The target is the ferrous iron transporter FeoA-like domain-containing protein.

Target sequence: MQTLREAKCGQTVTVVKITGEGATKRRIMDMGITKGTQIYIRKVAPLGDPVEVTVRGYELSIRKADAEIILVE

Starting minibinder sequence: MKKIVDRLIKYADKLGDNFSPKDPATALLDLPDESPEFISELRRAFWIWYNKNRKKFPTNKIFRREFKRFLRRHLREFLARQ

All structures and outcomes described here were predicted by computer, and none was measured in an experiment.

## Design 1: D30N

The swap D30N, in the binder's second helix, gave a much lower predicted affinity than the starting sequence. The aspartate had formed a salt bridge with target R63, while also lying near the like charge of target D66. With asparagine, similar in size but neutral, the binder could not be placed reliably on the target. In this setting, losing the attraction may have cost more than easing the repulsion gained. The starting sequence remained the working design.

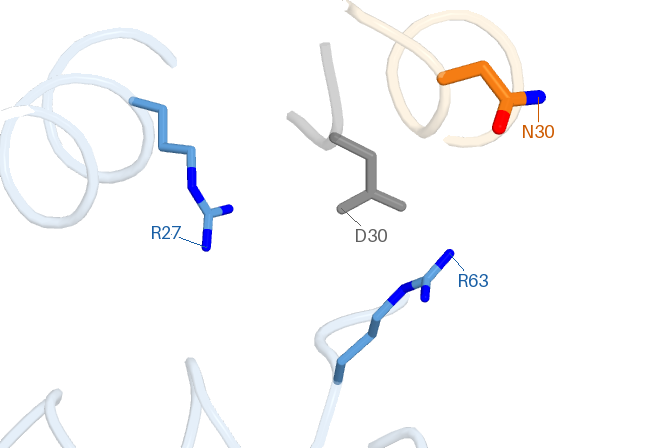
D30N is overlaid on the earlier design's pose near target R27 and R63, with the old side chain gray, the new one orange and target residues blue. Dashes in these pictures mark polar contacts in a single prediction; the text goes by what most predictions agree on, which may be fewer bonds.

## Design 2: A25I

Predicted affinity fell sharply with A25I, also in helix 2. The alanine had rested against target Y58, whereas the isoleucine variant had no dependable binding geometry. Alanine lets a helix approach its partner closely, and a bulky, branched side chain probably needed more room than this spot offered. The working design kept A25.

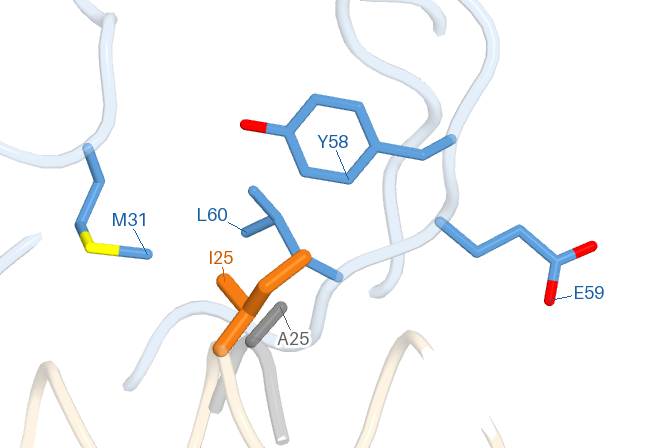
A25I is shown with target M31, Y58, E59 and L60.

## Design 3: R43K

In helix 3, R43K made predicted affinity far lower. The arginine had lain against target R27, D30 and M31 and formed a salt bridge with that aspartate. Lysine preserved the positive charge, yet the modelled complex became uncertain. This suggested that arginine's longer reach and flat, hydrogen-bonding guanidinium group mattered in addition to its charge. The swap was dropped.

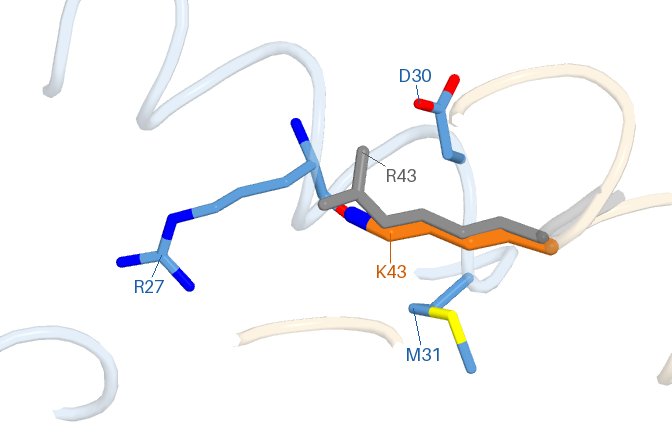
R43K is superimposed on the earlier design's pose beside target R27, D30 and M31.

## Design 4: R44E

R44E reversed the charge at the next position in helix 3, and predicted affinity was much lower. Like its neighbour, binder R44 had touched target D30 and made a salt bridge with it. No clear binding mode emerged with glutamate, which would have removed that pairing and may also have repelled the target's aspartate. R44 stayed.

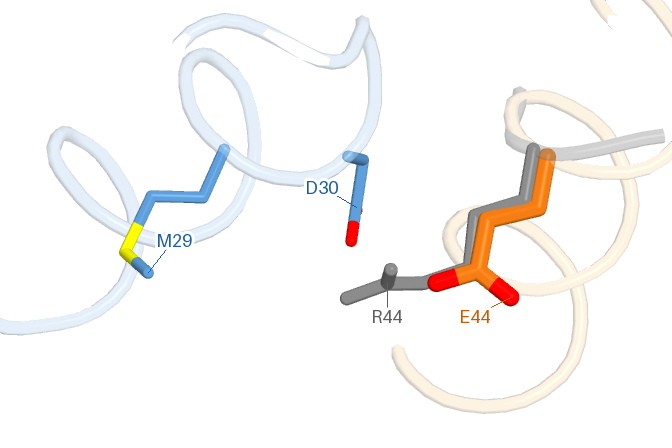
R44E is laid onto the earlier design's pose near target M29 and D30.

## Design 5: T26H

A lower predicted affinity followed T26H in helix 2. The threonine had sat against target S61 and hydrogen-bonded to its backbone, but with histidine the binder's placement was in doubt. A bond to backbone demands a particular distance and angle, which the larger ring plausibly could not reproduce. The working design was unchanged.

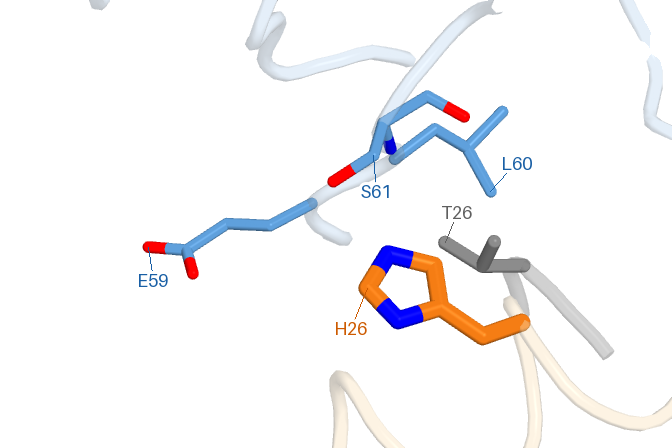
T26H appears alongside target E59, L60 and S61.

## Design 6: N51E

With N51E in helix 3, predicted affinity dropped far below that of the working design. The asparagine had made a hydrogen bond to the backbone of target R56, and the glutamate variant found no convincing position on the target. Glutamate is longer, cannot donate a side-chain hydrogen bond when charged, and is costly to pull out of water, so it may have suited this backbone contact poorly. N51 was retained.

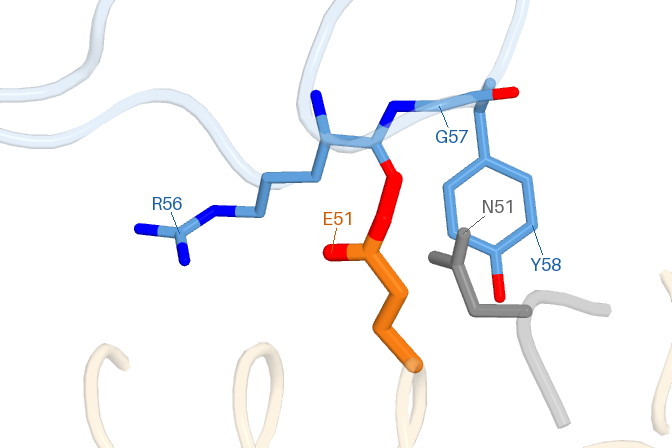
N51E is shown with target R56, G57 and Y58.

## Design 7: W47L

W47L, in helix 3, left predicted affinity about the same. The tryptophan had hydrogen-bonded to the backbone of target D30 and spread across target M31, G32, R56 and Y58. Leucine touched only M31 and Y58. Since the other contacts went at no apparent net cost, hydrophobic packing against the methionine and tyrosine seemed to be this position's main contribution. The swap was not carried forward.

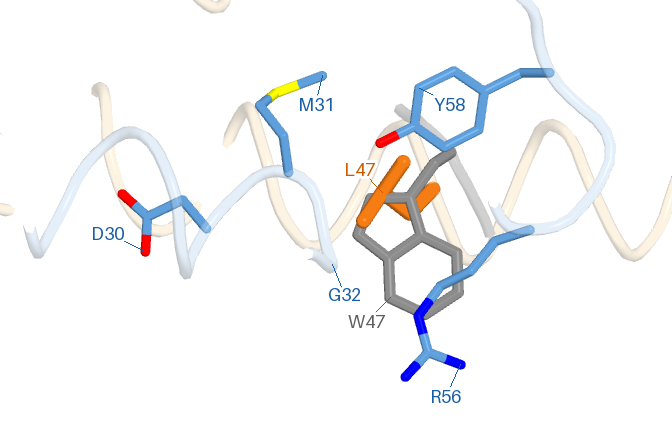
W47L is drawn among target D30, M31, G32, R56 and Y58.

## Design 8: D33V

The loop swap D33V brought a large fall in predicted affinity. Binder D33, between helices 2 and 3, had formed a salt bridge with target R26. Valine offers an arginine neither a countercharge nor a side-chain hydrogen bond, and the variant had no well-defined bound arrangement. The salt bridge may therefore have helped anchor the loop, and the aspartate was kept.

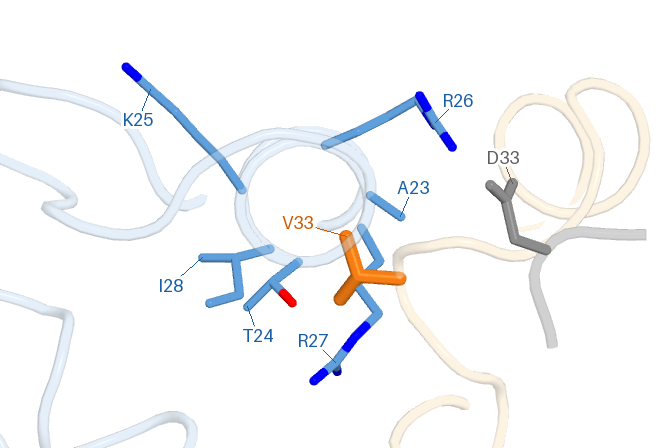
D33V is overlaid on the earlier design's pose beside the target stretch from A23 to I28, including R26.

## Design 9: I48A

Predicted affinity was lower after I48A in helix 3. The isoleucine had made no lasting contact with the target, yet shortening it left the binder's position uncertain. The contacts did not explain this, although an effect on the binder's own packing was possible. I48 remained in the working design.

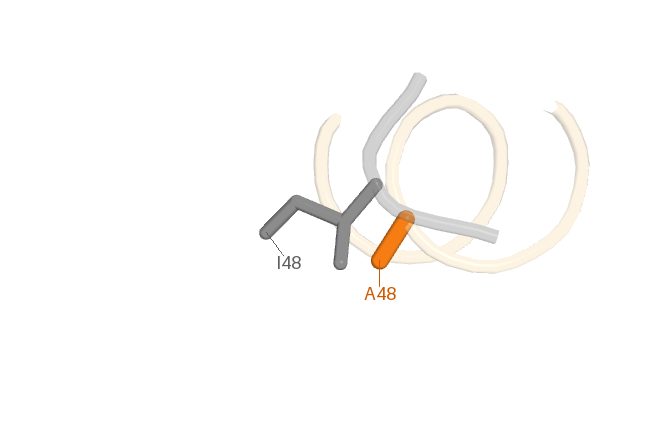
I48A is shown with no target residue near enough to draw.

## Design 10: R44K

R44K, in helix 3, resulted in a far lower predicted affinity. Where arginine had formed a salt bridge with target D30, lysine yielded no trustworthy complex. Keeping the positive charge had thus failed to preserve the interface, just as reversing it had. As at binder position 43, the likely requirement was the reach and hydrogen-bonding geometry of arginine itself. The swap was set aside.

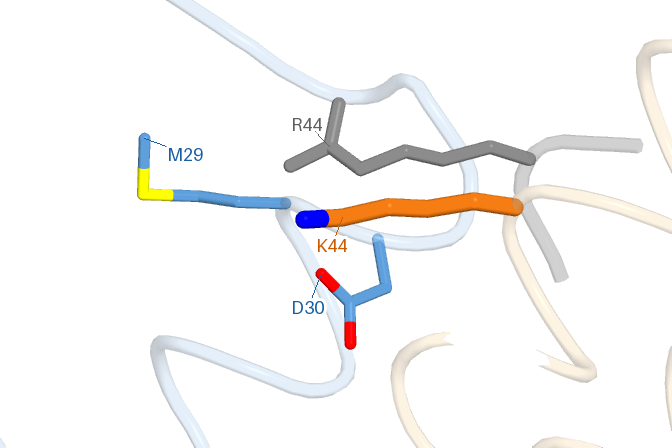
R44K appears next to target M29 and D30.

## Design 11: W47I

W47I in helix 3 raised predicted affinity. Isoleucine packed against target M31 and Y58, giving up the tryptophan's contacts with target G32 and R56 and its hydrogen bond to the backbone of target D30. Leucine had reached the same partners without a gain, so the contacts alone did not account for the difference. Isoleucine branches closer to the backbone and perhaps fitted the surface more snugly. This variant became the working design.

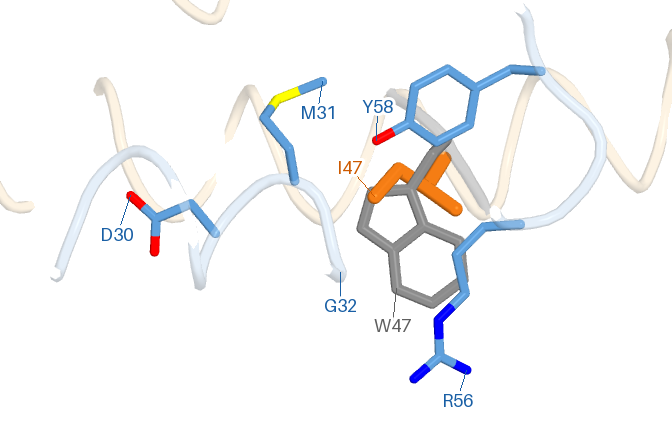
W47I is drawn among target D30, M31, G32, R56 and Y58.

## Design 12: D30E

Adding D30E in helix 2 made no appreciable difference to predicted affinity. In the working design, which now carried I47, binder D30 still lay near target D66 but no longer showed its salt bridge with target R63. The longer glutamate touched R63 without restoring the bridge. It also kept the negative charge, which may be why little changed. It was not adopted.

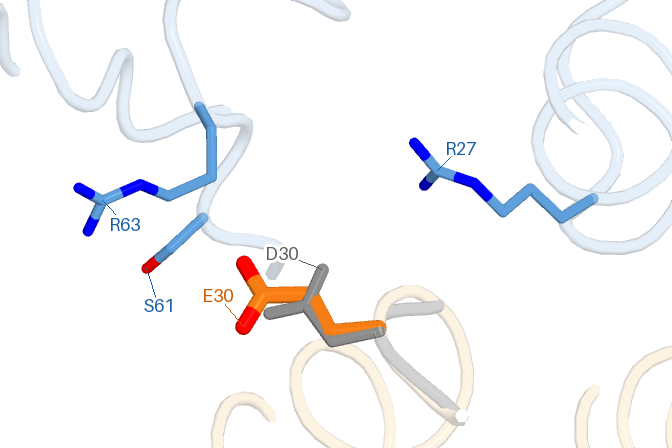
D30E is shown with target R27, S61 and R63.

## Design 13: D30N with I47 in place

When D30N was made in the working design carrying I47, predicted affinity was higher. The neutral asparagine only grazed target R27 and D66, but it removed the negative charge near D66.

The same swap had sharply lowered predicted affinity in the starting sequence, where the binder's aspartate paired with target R63. With that bridge already gone, the charge had presumably become a liability. A swap's effect can depend this strongly on the rest of the sequence. The working design now carried D30N/W47I.

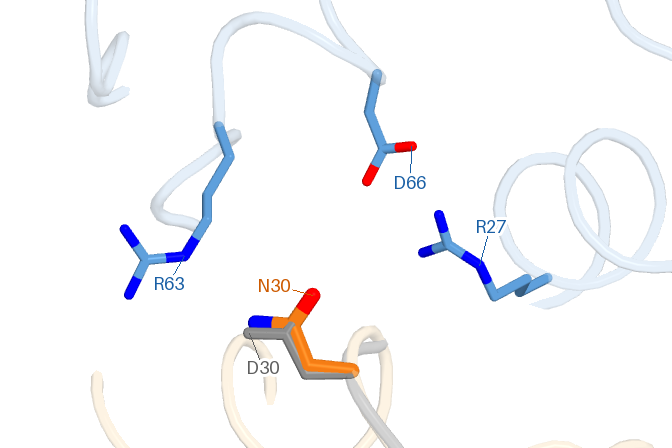
D30N appears with target R27, R63 and D66.

## Design 14: P24A

P24A, in helix 2, produced a much higher predicted affinity. Neither proline nor alanine made steady contact with the target. Nearby, however, binder K22 gained a salt bridge with target E52, while also coming close to the positive charge of target R42. Proline restricts the backbone and lacks an amide hydrogen, whereas alanine fits readily into a helix, so the swap may have let this segment settle and present K22 differently. The working design became P24A/D30N/W47I.

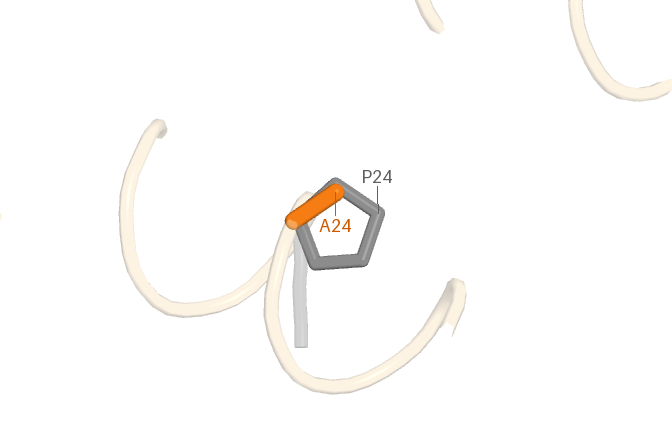
P24A is shown with no target residue within drawing distance.

## Design 15: R43K with A24, N30 and I47 in place

Repeating R43K in helix 3 of this working design sent predicted affinity far lower. The arginine had contacted target R27, D30 and M31, with a salt bridge to the aspartate, but lysine held no consistent contact at all. The losses spread along the binder: T26 no longer packed against target S61, nor R44 against target D30, and R54 lost a hydrogen bond to the backbone of target G57. R43 thus appeared to help seat both helices, and it was kept.

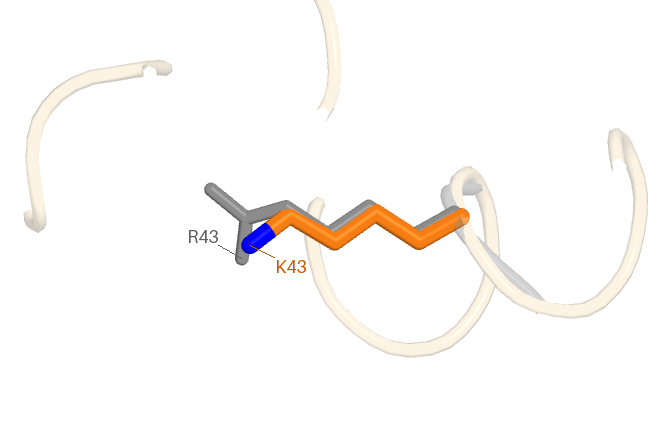
R43K is shown with the old binder laid onto the new pose and no target residue close enough to draw.

## Design 16: K22Y

Predicted affinity went down with K22Y in helix 2. The lysine had lain against target E59 and L60 and formed a salt bridge with E52, despite the nearby positive charge of target R42. Tyrosine touched target E52, E59, L60 and S61 and hydrogen-bonded to S61. The new contacts and the removal of a like charge apparently did not make up for the lost salt bridge. The working design retained K22.

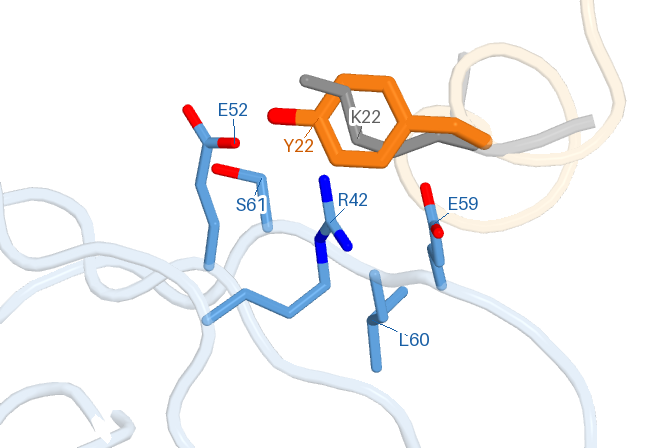
K22Y is drawn with target R42, E52, E59, L60 and S61.

## Design 17: R43Y

R43Y in helix 3 lowered predicted affinity by a wide margin. The arginine's packing against target R27, D30 and M31 gave way to a complex that could not be modelled with confidence. Tyrosine is large and flat but cannot supply the salt bridge to target D30. Taken with the lysine results, this implied that the site needed arginine's shape and charge together. The swap was discarded.

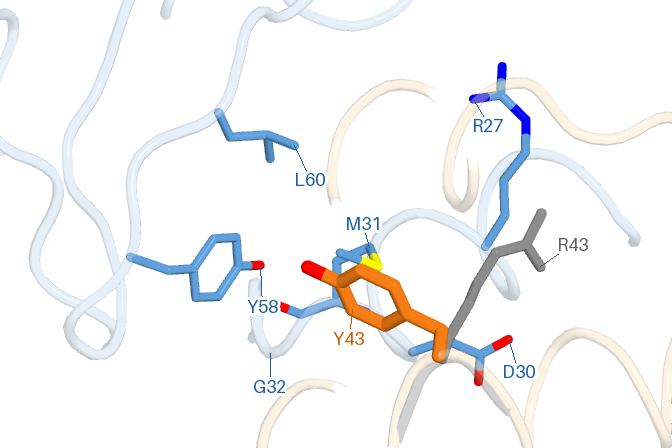
R43Y is superimposed on the earlier design's pose among target R27, D30, M31, G32, Y58 and L60.

## Design 18: N51I

With N51I in helix 3, predicted affinity was essentially unchanged. The asparagine's hydrogen bond to the backbone of target R56 was replaced by packing against target G57, seemingly an even trade. That bond therefore looked replaceable, and the earlier penalty for glutamate may have owed more to its charge, although the two swaps were made in different working designs. N51 stayed.

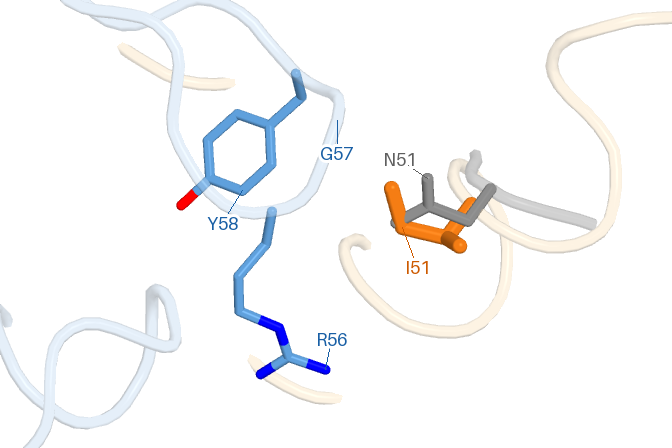
N51I appears beside target R56, G57 and Y58.

## The resulting design and what the target favors

The best design overall was design 14, carrying P24A/D30N/W47I. Its predicted affinity was far higher than that of the starting sequence, and its interface was modelled with confidence.

Final sequence: MKKIVDRLIKYADKLGDNFSPKDAATALLNLPDESPEFISELRRAFIIWYNKNRKKFPTNKIFRREFKRFLRRHLREFLARQ

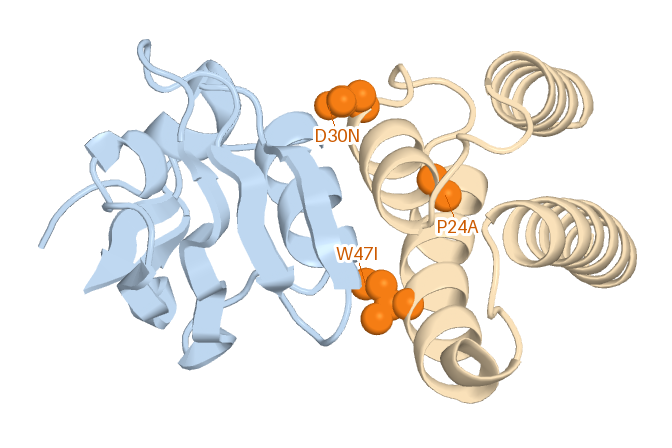
The whole final complex is shown with the target pale blue, the binder pale orange and the side chains changed by P24A/D30N/W47I as orange spheres.

The predictions favored a binder that surrounds target D30 with polar partners: arginines at positions 43 and 44 for salt bridges, supported by a hydrogen bond from S40. They also favored hydrophobic cover for target M31 and Y58, with a small alanine at binder position 25 and isoleucine ahead of leucine or tryptophan at 47. Binder L29 and Y50 shared in that packing, though they, like S40, were never varied.

Around this core, the preferred binder residues were lysine at 22 for target E52, threonine at 26 for the backbone of target S61, and aspartate at 33 for target R26. Once I47 was present, binder position 30 did best as a neutral asparagine, which hydrogen-bonded to target R63 in the final complex. Position 51 accepted either asparagine or isoleucine. Residues without direct contacts mattered too, with alanine favored over proline at 24 and isoleucine over alanine at 48.

The predictions argued against replacing either arginine, even with lysine, adding bulk at binder positions 25 or 26, placing glutamate at 51, or trading the salt bridges at 22 and 33 for uncharged side chains.